User: This site on the LexA repressor of Enterobacteriaceae mixes oily side chains on strands with charged and polar groups. How can a nanobody cover the greasy parts while satisfying their polar neighbours?

The target is: MEYSVEDARQMFNGRKQEQIRIINVRGDSMSGTIEPGDLLFVDISVQHFDGDGIYAFIYDDTSHVKRLQKMKDKLLVISDNPTYRPWEPIEKEEMNKIFVFGKVIGSMPQTYRKHG

The starting nanobody is: EVQLVESGGGVVQPGGSLRLSCAASGFSADILISYWYRQAAGIERELIASIDVNGRIHYVDSVKGRFTISRDNSENTMYLQMNSLRAEDTGLYYCAKTVLRPLGSSPLPVEVVKVWGQGTLVTVSS

Folding the sequences together gives this model.
């Protein structure tokens, strides 16, 4: 996989490069939006919910990439792959159980060419 | 490469105190959460305290008010101050950290992993 400086600037949307980490997607819970094997560009300076979007976080000792949506005193956790059961919303009293470590600002599929 | 080494375990009488240390080396990666676990004989390892990168702290009820987690930002060292020790606090104490670590031999991409220390034995004799 190759990136030009111009491609990196566009993917980062003006963010500082030291704020970005690249994480490989392994699960399929966001399929339809992010496919297994994709590279995620994650802004790790975002360590709290900062508006609806796709986030990287730790919950119950496990890392996740999911869509988060705020709804008054609740945080909705949404898998874009409809075959996954919805999470129970994270209640205000349970917000200390979720650790957001970044916001997904983009993704890139990896391409493999078979020659034979 | 990424290594955690606990120290400070020992034998103490009920009501006594110990201070455990967890030294981290080989961490050029981002540390997301740091933990203390303990394991008594015949019991699964249990989380007892954690501190995240923003300083948010959690304790399990059985140690709350008696144990204090802290860290030295300049030394990559985490501590567990254990006061008012009881016989049921006897066990192996492990530090652990959830980190972003390079995947494989490539510097990119990174992965979320949990790294464990070897454990230090705490015995509260009664």
């Amino acid at each position: 996989m190759e990136y030009s400086v111009e491609d990196a600037r566009q993917m980062f949307n003006g963010r500082k490069q030291e704020q970005i980490r690249i994480i490989n997607v392994r699960g399929d819970s966001m399929s339809g939006t992010i496919e297994p094997g994709d590279l995620l560009f994650v802004d790790i300076s975002v360590q709290h919910f900062d508006g609806d979007g796709i986030y990287a976080f730790i919950y119950d000792d496990t890392s996740h990439v999911k869509r988060l949506q705020k709804m008054k005193d609740k945080l909705l956790v949404i898998s874009d792959n409809p075959t996954y059961r919805p999470w129970e919303p994270i209640e205000k009293e349970e917000m200390n159980k979720i650790f957001v470590f970044g916001k997904v600002i983009g993704s890139m599929p990896q391409t493999y060419r078979k020659h034979g | 490469e990424v290594q955690l080494v606990e120290s400070g375990g020992g034998v103490v009488q009920p009501g006594g105190s110990l201070r455990l240390s967890c030294a981290a080396s080989g961490f050029s990666a981002d540390i997301l959460i740091s933990y203390w676990y303990r394991q008594a004989a015949g019991i699964e390892r249990e989380l007892i305290a954690s501190i995240d990168v923003n300083g948010r702290i959690h304790y399990v009820d059985s140690v709350k008010g008696r144990f204090t987690i802290s860290r030295d930002n300049s030394e990559n060292t985490m501590y567990l101050q254990m006061n008012s020790l009881r016989a049921e606090d006897t066990g192996l104490y492990y530090c652990a950290k959830t980190v972003l670590r390079p995947l494989g031999s490539s510097p990119l991409p990174v992965e979320v992993v949990k790294v464990w220390g070897q454990g230090t034995l705490v015995t509260v004799s009664s």

Reply: Each mutant tests that balance against the current lead, the best design so far. All structures and binding effects here are computed, not measured. Swaps are always in the binder, and numbering runs sequentially along each chain, without an antibody scheme.

User: What does D to M at position 30, in CDR1, do?

Reply: It is expected to reduce affinity sharply. D30 forms a salt bridge with target R21, whereas the mutant has no reliable pose, probably because neutral methionine cannot replace that charge pairing.

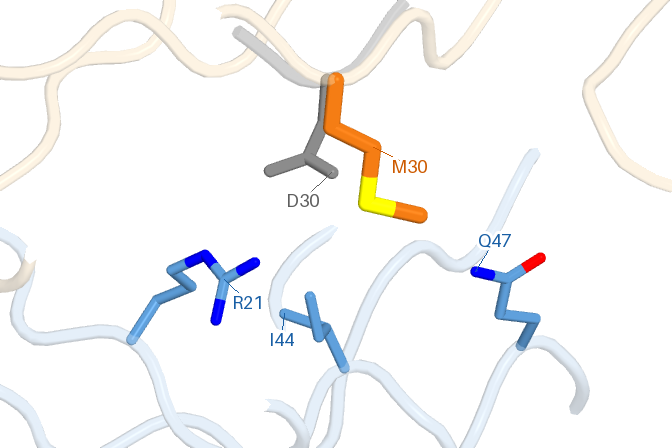
D to M at position 30 near target R21, with the old side chain gray, the new one orange and target residues blue. The close-ups each come from a single predicted structure, whose polar contacts are dashed; only those that persist from model to model count as bonds in the text.

User: And V to L at position 110, in CDR3?

Reply: The modelled interface improves, making this the current lead. L110 keeps valine's backbone hydrogen bond with target I22, adds another with target N24 and rests against target R21. The longer side chain may help seat the loop along the strand. Binder R56, L100 and L108 also gain contacts.

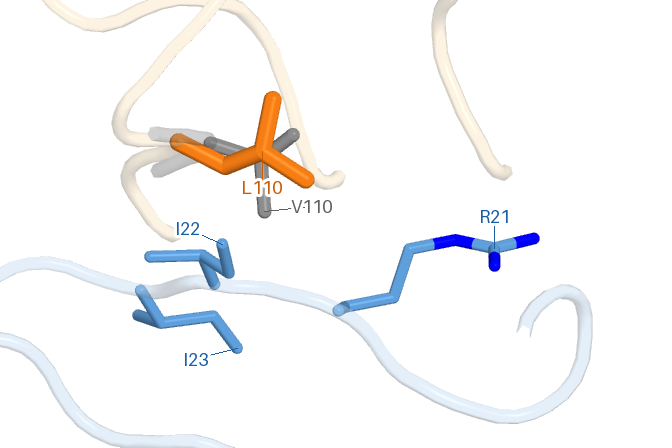
V to L at position 110, with target R21, I22 and I23.

User: Next door, P to N at position 109?

Reply: This ranks far worse. Proline lies against target I22, N24 and L39, while asparagine leaves the binder without a convincing placement. A polar amide may suit this largely oily patch poorly.

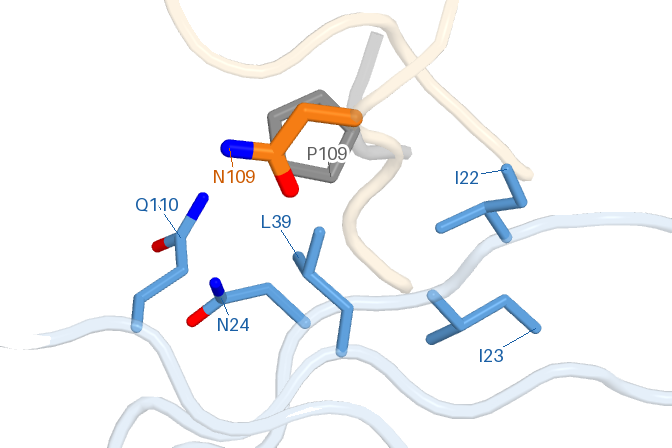
P to N at position 109, with target I22, N24 and L39.

User: What about I to T at position 31 with P to H at position 109?

Reply: The pair underperforms in silico. H109 gains a hydrogen bond to target N24 but loses target L39, and binder L100 trades target R21 and I23 for F101. Neither residue at CDR1 position 31 makes steady contact, though either swap could contribute.

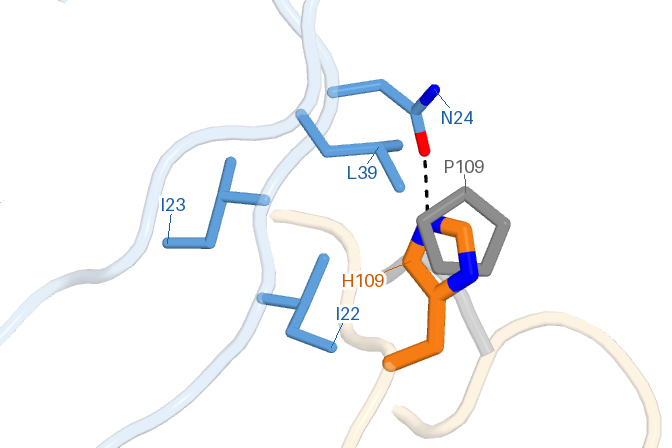
P to H at position 109, with target I22, N24 and L39.

User: How does D to N at position 52, in CDR2, fare?

Reply: It is expected to enhance affinity and joins L110 in the current lead. Both side chains touch target F99, and a neutral amide plausibly costs less to bury beside that ring. Binder V53 gains contact with the same ring, though several contacts disappear, including binder N54's hydrogen bond to target Q47.

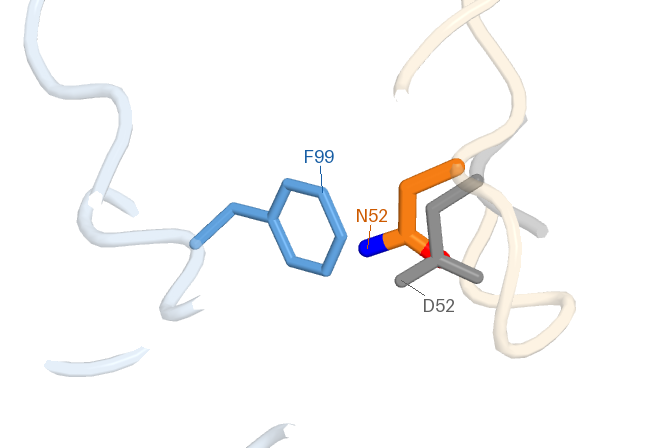
D to N at position 52, beside target F99.

User: What about P to H at position 109 alone?

Reply: The modelled interface deteriorates greatly. Histidine touches target N24 and L39, as proline does in this lead, while binder L108 loses target I22. These contacts hardly explain so large a drop.

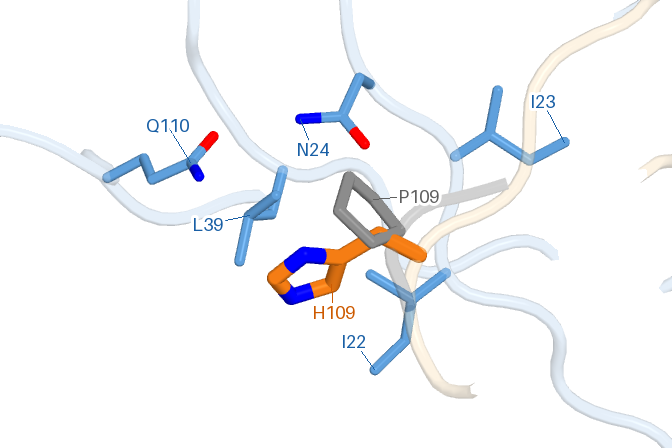
P to H at position 109, near target N24 and L39.

User: And L to W at position 110?

Reply: That is expected to hurt. Tryptophan still meets target R21 and I22 but loses the backbone hydrogen bond to target N24, as though its bulk lifts the loop. Binder L103 also leaves that asparagine.

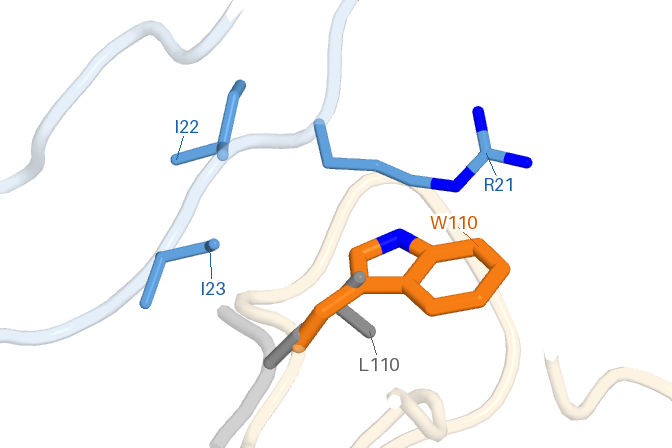
L to W at position 110, with target R21, I22 and I23.

User: Suppose we combine L to E at position 32 and L to E at position 103?

Reply: The mutant ranks far worse, with no dependable pose. In the lead, L32 in CDR1 covers target F101 and L103 in CDR3 meets target N24. Burying charge beside phenylalanine is probably costly, but neither swap is isolated.

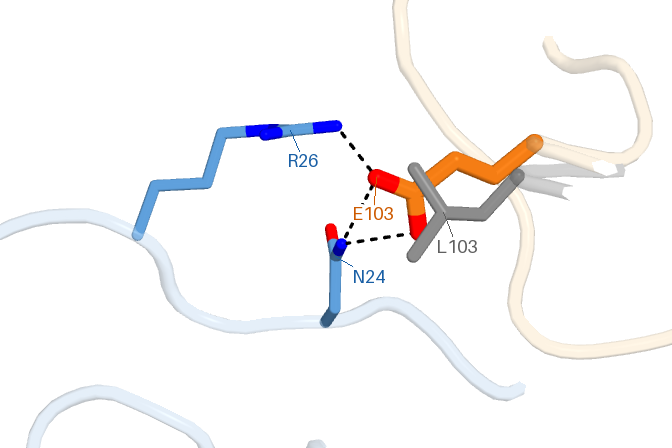
L to E at position 103, with target N24 and R26.

User: What happens with N to Y at position 54?

Reply: It underperforms in silico. This CDR2 asparagine only grazes target Q47 and F99, whereas tyrosine presses against both. At target D61, binder Y37 gains a hydrogen bond and binder K114 loses packing. The contacts give no clear cause for the decline.

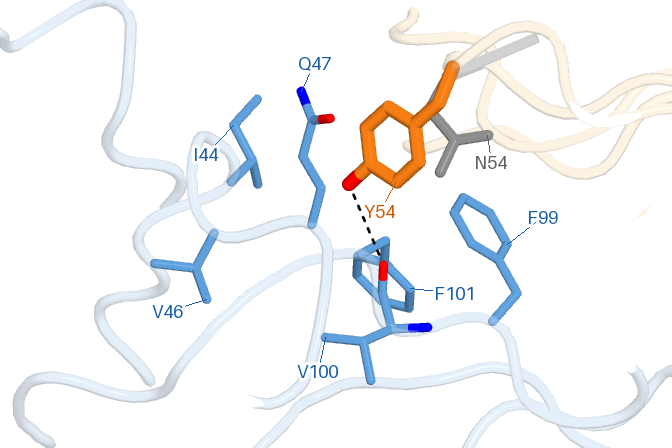
N to Y at position 54, with target Q47 and F99.

User: And L to Y at position 32 with K to H at position 114?

Reply: Together they are expected to reduce affinity greatly, and no trustworthy pose emerges. Shorter, mostly neutral histidine probably cannot keep the salt bridge from CDR3's K114 to target D61. Tyrosine may also fit target F101 less well than leucine.

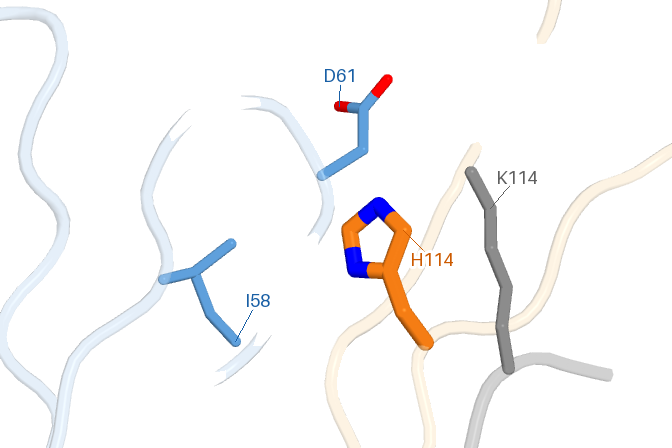
K to H at position 114, with target I58 and D61.

User: Within CDR3, L to Q at position 100 plus L to M at position 103?

Reply: This ranks far worse, leaving the binder's placement uncertain. L100 lies across target R21 and I23 in the lead, and L103 against target N24. Glutamine's polarity or methionine's flexibility could undermine that packing.

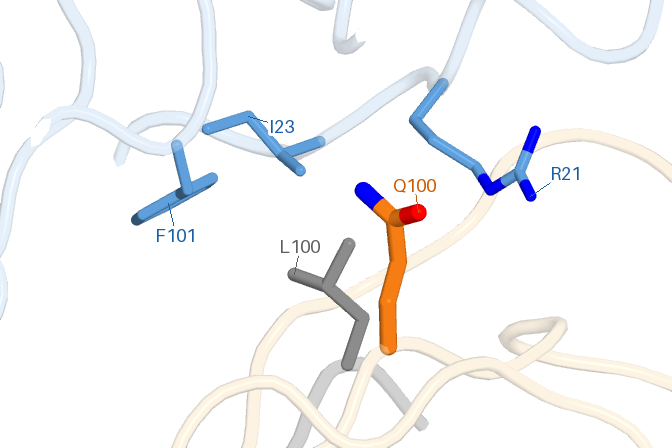
L to Q at position 100, with target R21, I23 and F101.

User: How about L to V at position 108 with V to L at position 112?

Reply: The modelled interface deteriorates. These CDR3 positions keep their respective contacts with target I22 and S63, and L112 adds target F101, so the contacts leave the loss unexplained.

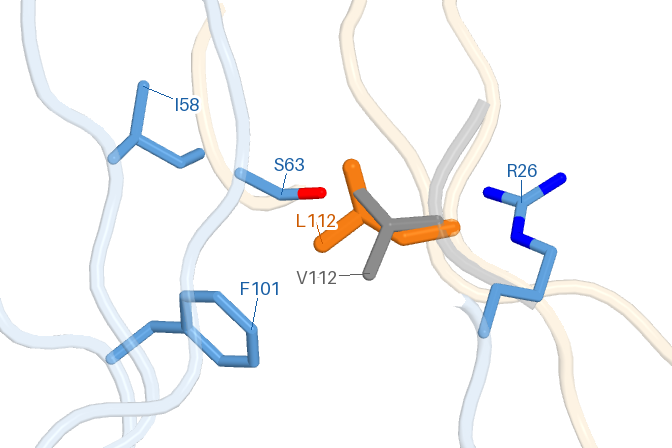
V to L at position 112, with target S63 and F101.

User: And H to N at position 58 with T to H at position 98?

Reply: The pair outperforms in silico, and both swaps enter the current lead. In CDR3, T98 only brushes target I58, while H98 settles against target I58 and D61. In CDR2, binder position 58 goes from no steady contact to skimming target N96. The ring at 98 may fill spare space, but the credit belongs to the pair.

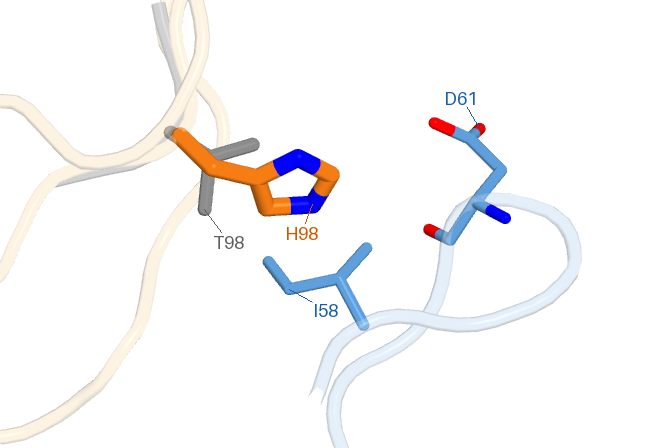
T to H at position 98, with target I58 and D61.

User: On this background, what does P to H at position 109 do?

Reply: It is expected to hurt. Of proline's target partners I22, N24 and L39, histidine keeps only L39. Binder L100 and L108 each lose a contact too.

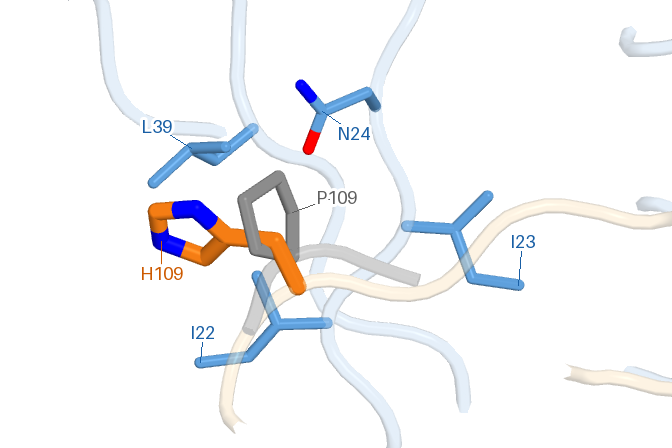
P to H at position 109, beside target I22, N24 and L39.

User: What of N to I at position 52 with P to W at position 109?

Reply: They underperform badly in silico. I52 stays against target F99, but W109 retains only target L39, and binder L108 loses target I22. Tryptophan may be too bulky, although isoleucine could share the blame.

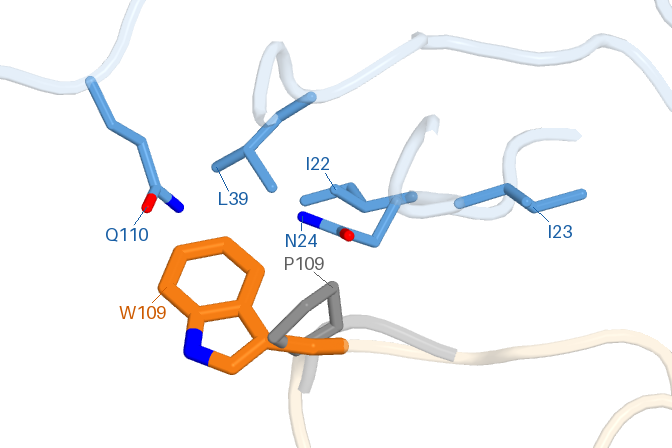
P to W at position 109, with target I22, N24 and L39.

User: And P to V at position 109?

Reply: It ranks about the same, so proline stays. Valine keeps target N24 and L39 but not I22, and binder L100 and L108 each lose a contact. A compact nonpolar side chain seems an adequate substitute.

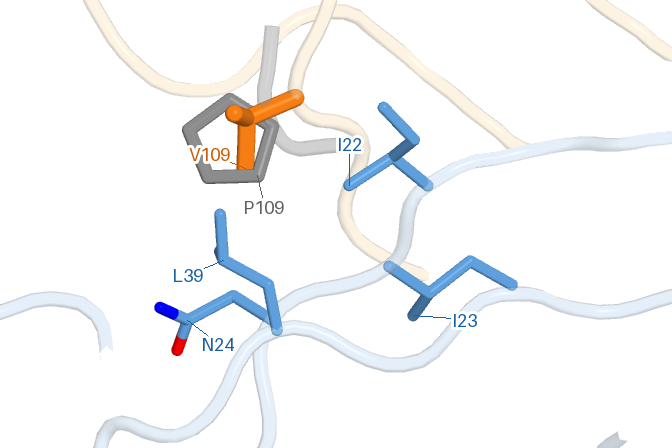
P to V at position 109, with target I22, N24 and L39.

User: What about P to I at position 109?

Reply: Predicted affinity is essentially unchanged, and the current lead stands. Isoleucine keeps only target L39, and binder L108 loses target I22. Histidine shows similar losses yet ranks worse, suggesting that aliphatic character matters more here than those contacts.

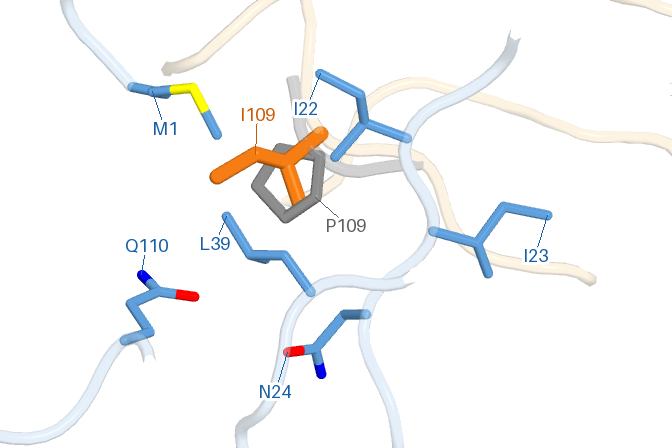
P to I at position 109, with target I22, N24 and L39.

User: Which design comes out best overall?

Reply: The current lead, carrying D to N at position 52, H to N at position 58, T to H at position 98 and V to L at position 110. It ranks far better than the start, with moderate confidence in its predicted interface.

Its sequence is: EVQLVESGGGVVQPGGSLRLSCAASGFSADILISYWYRQAAGIERELIASINVNGRINYVDSVKGRFTISRDNSENTMYLQMNSLRAEDTGLYYCAKHVLRPLGSSPLPLEVVKVWGQGTLVTVSS

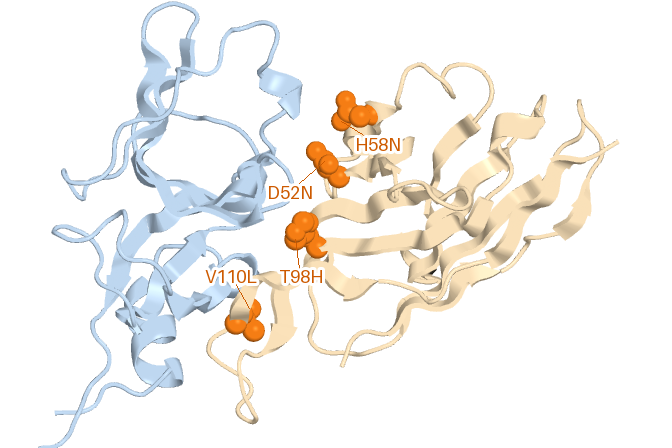
The final complex, with the target pale blue, the binder pale orange and side chains that differ from the start as orange spheres.

User: So what does this target want from a binder?

Reply: The predictions favor an aliphatic CDR3 along target R21 to N24, with backbone hydrogen bonds from binder position 110. Leucine suits that position better than valine or tryptophan, while 109 accepts proline, valine or isoleucine against target L39. Around target I58, F99 and F101, they favor nonpolar binder L32 and I33, neutral N52, and H98 together with N58. Binder D30 and K114 supply salt bridges to target R21 and D61.

The predictions disfavor removing the charge at binder position 30, asparagine or histidine at 109, and tyrosine at 54. Paired swaps warn, less directly, against tryptophan at 109, polar replacements for L32 or L100, and losing K114. Extra contact alone does not ensure a better modelled interface: size and polarity must suit the patch.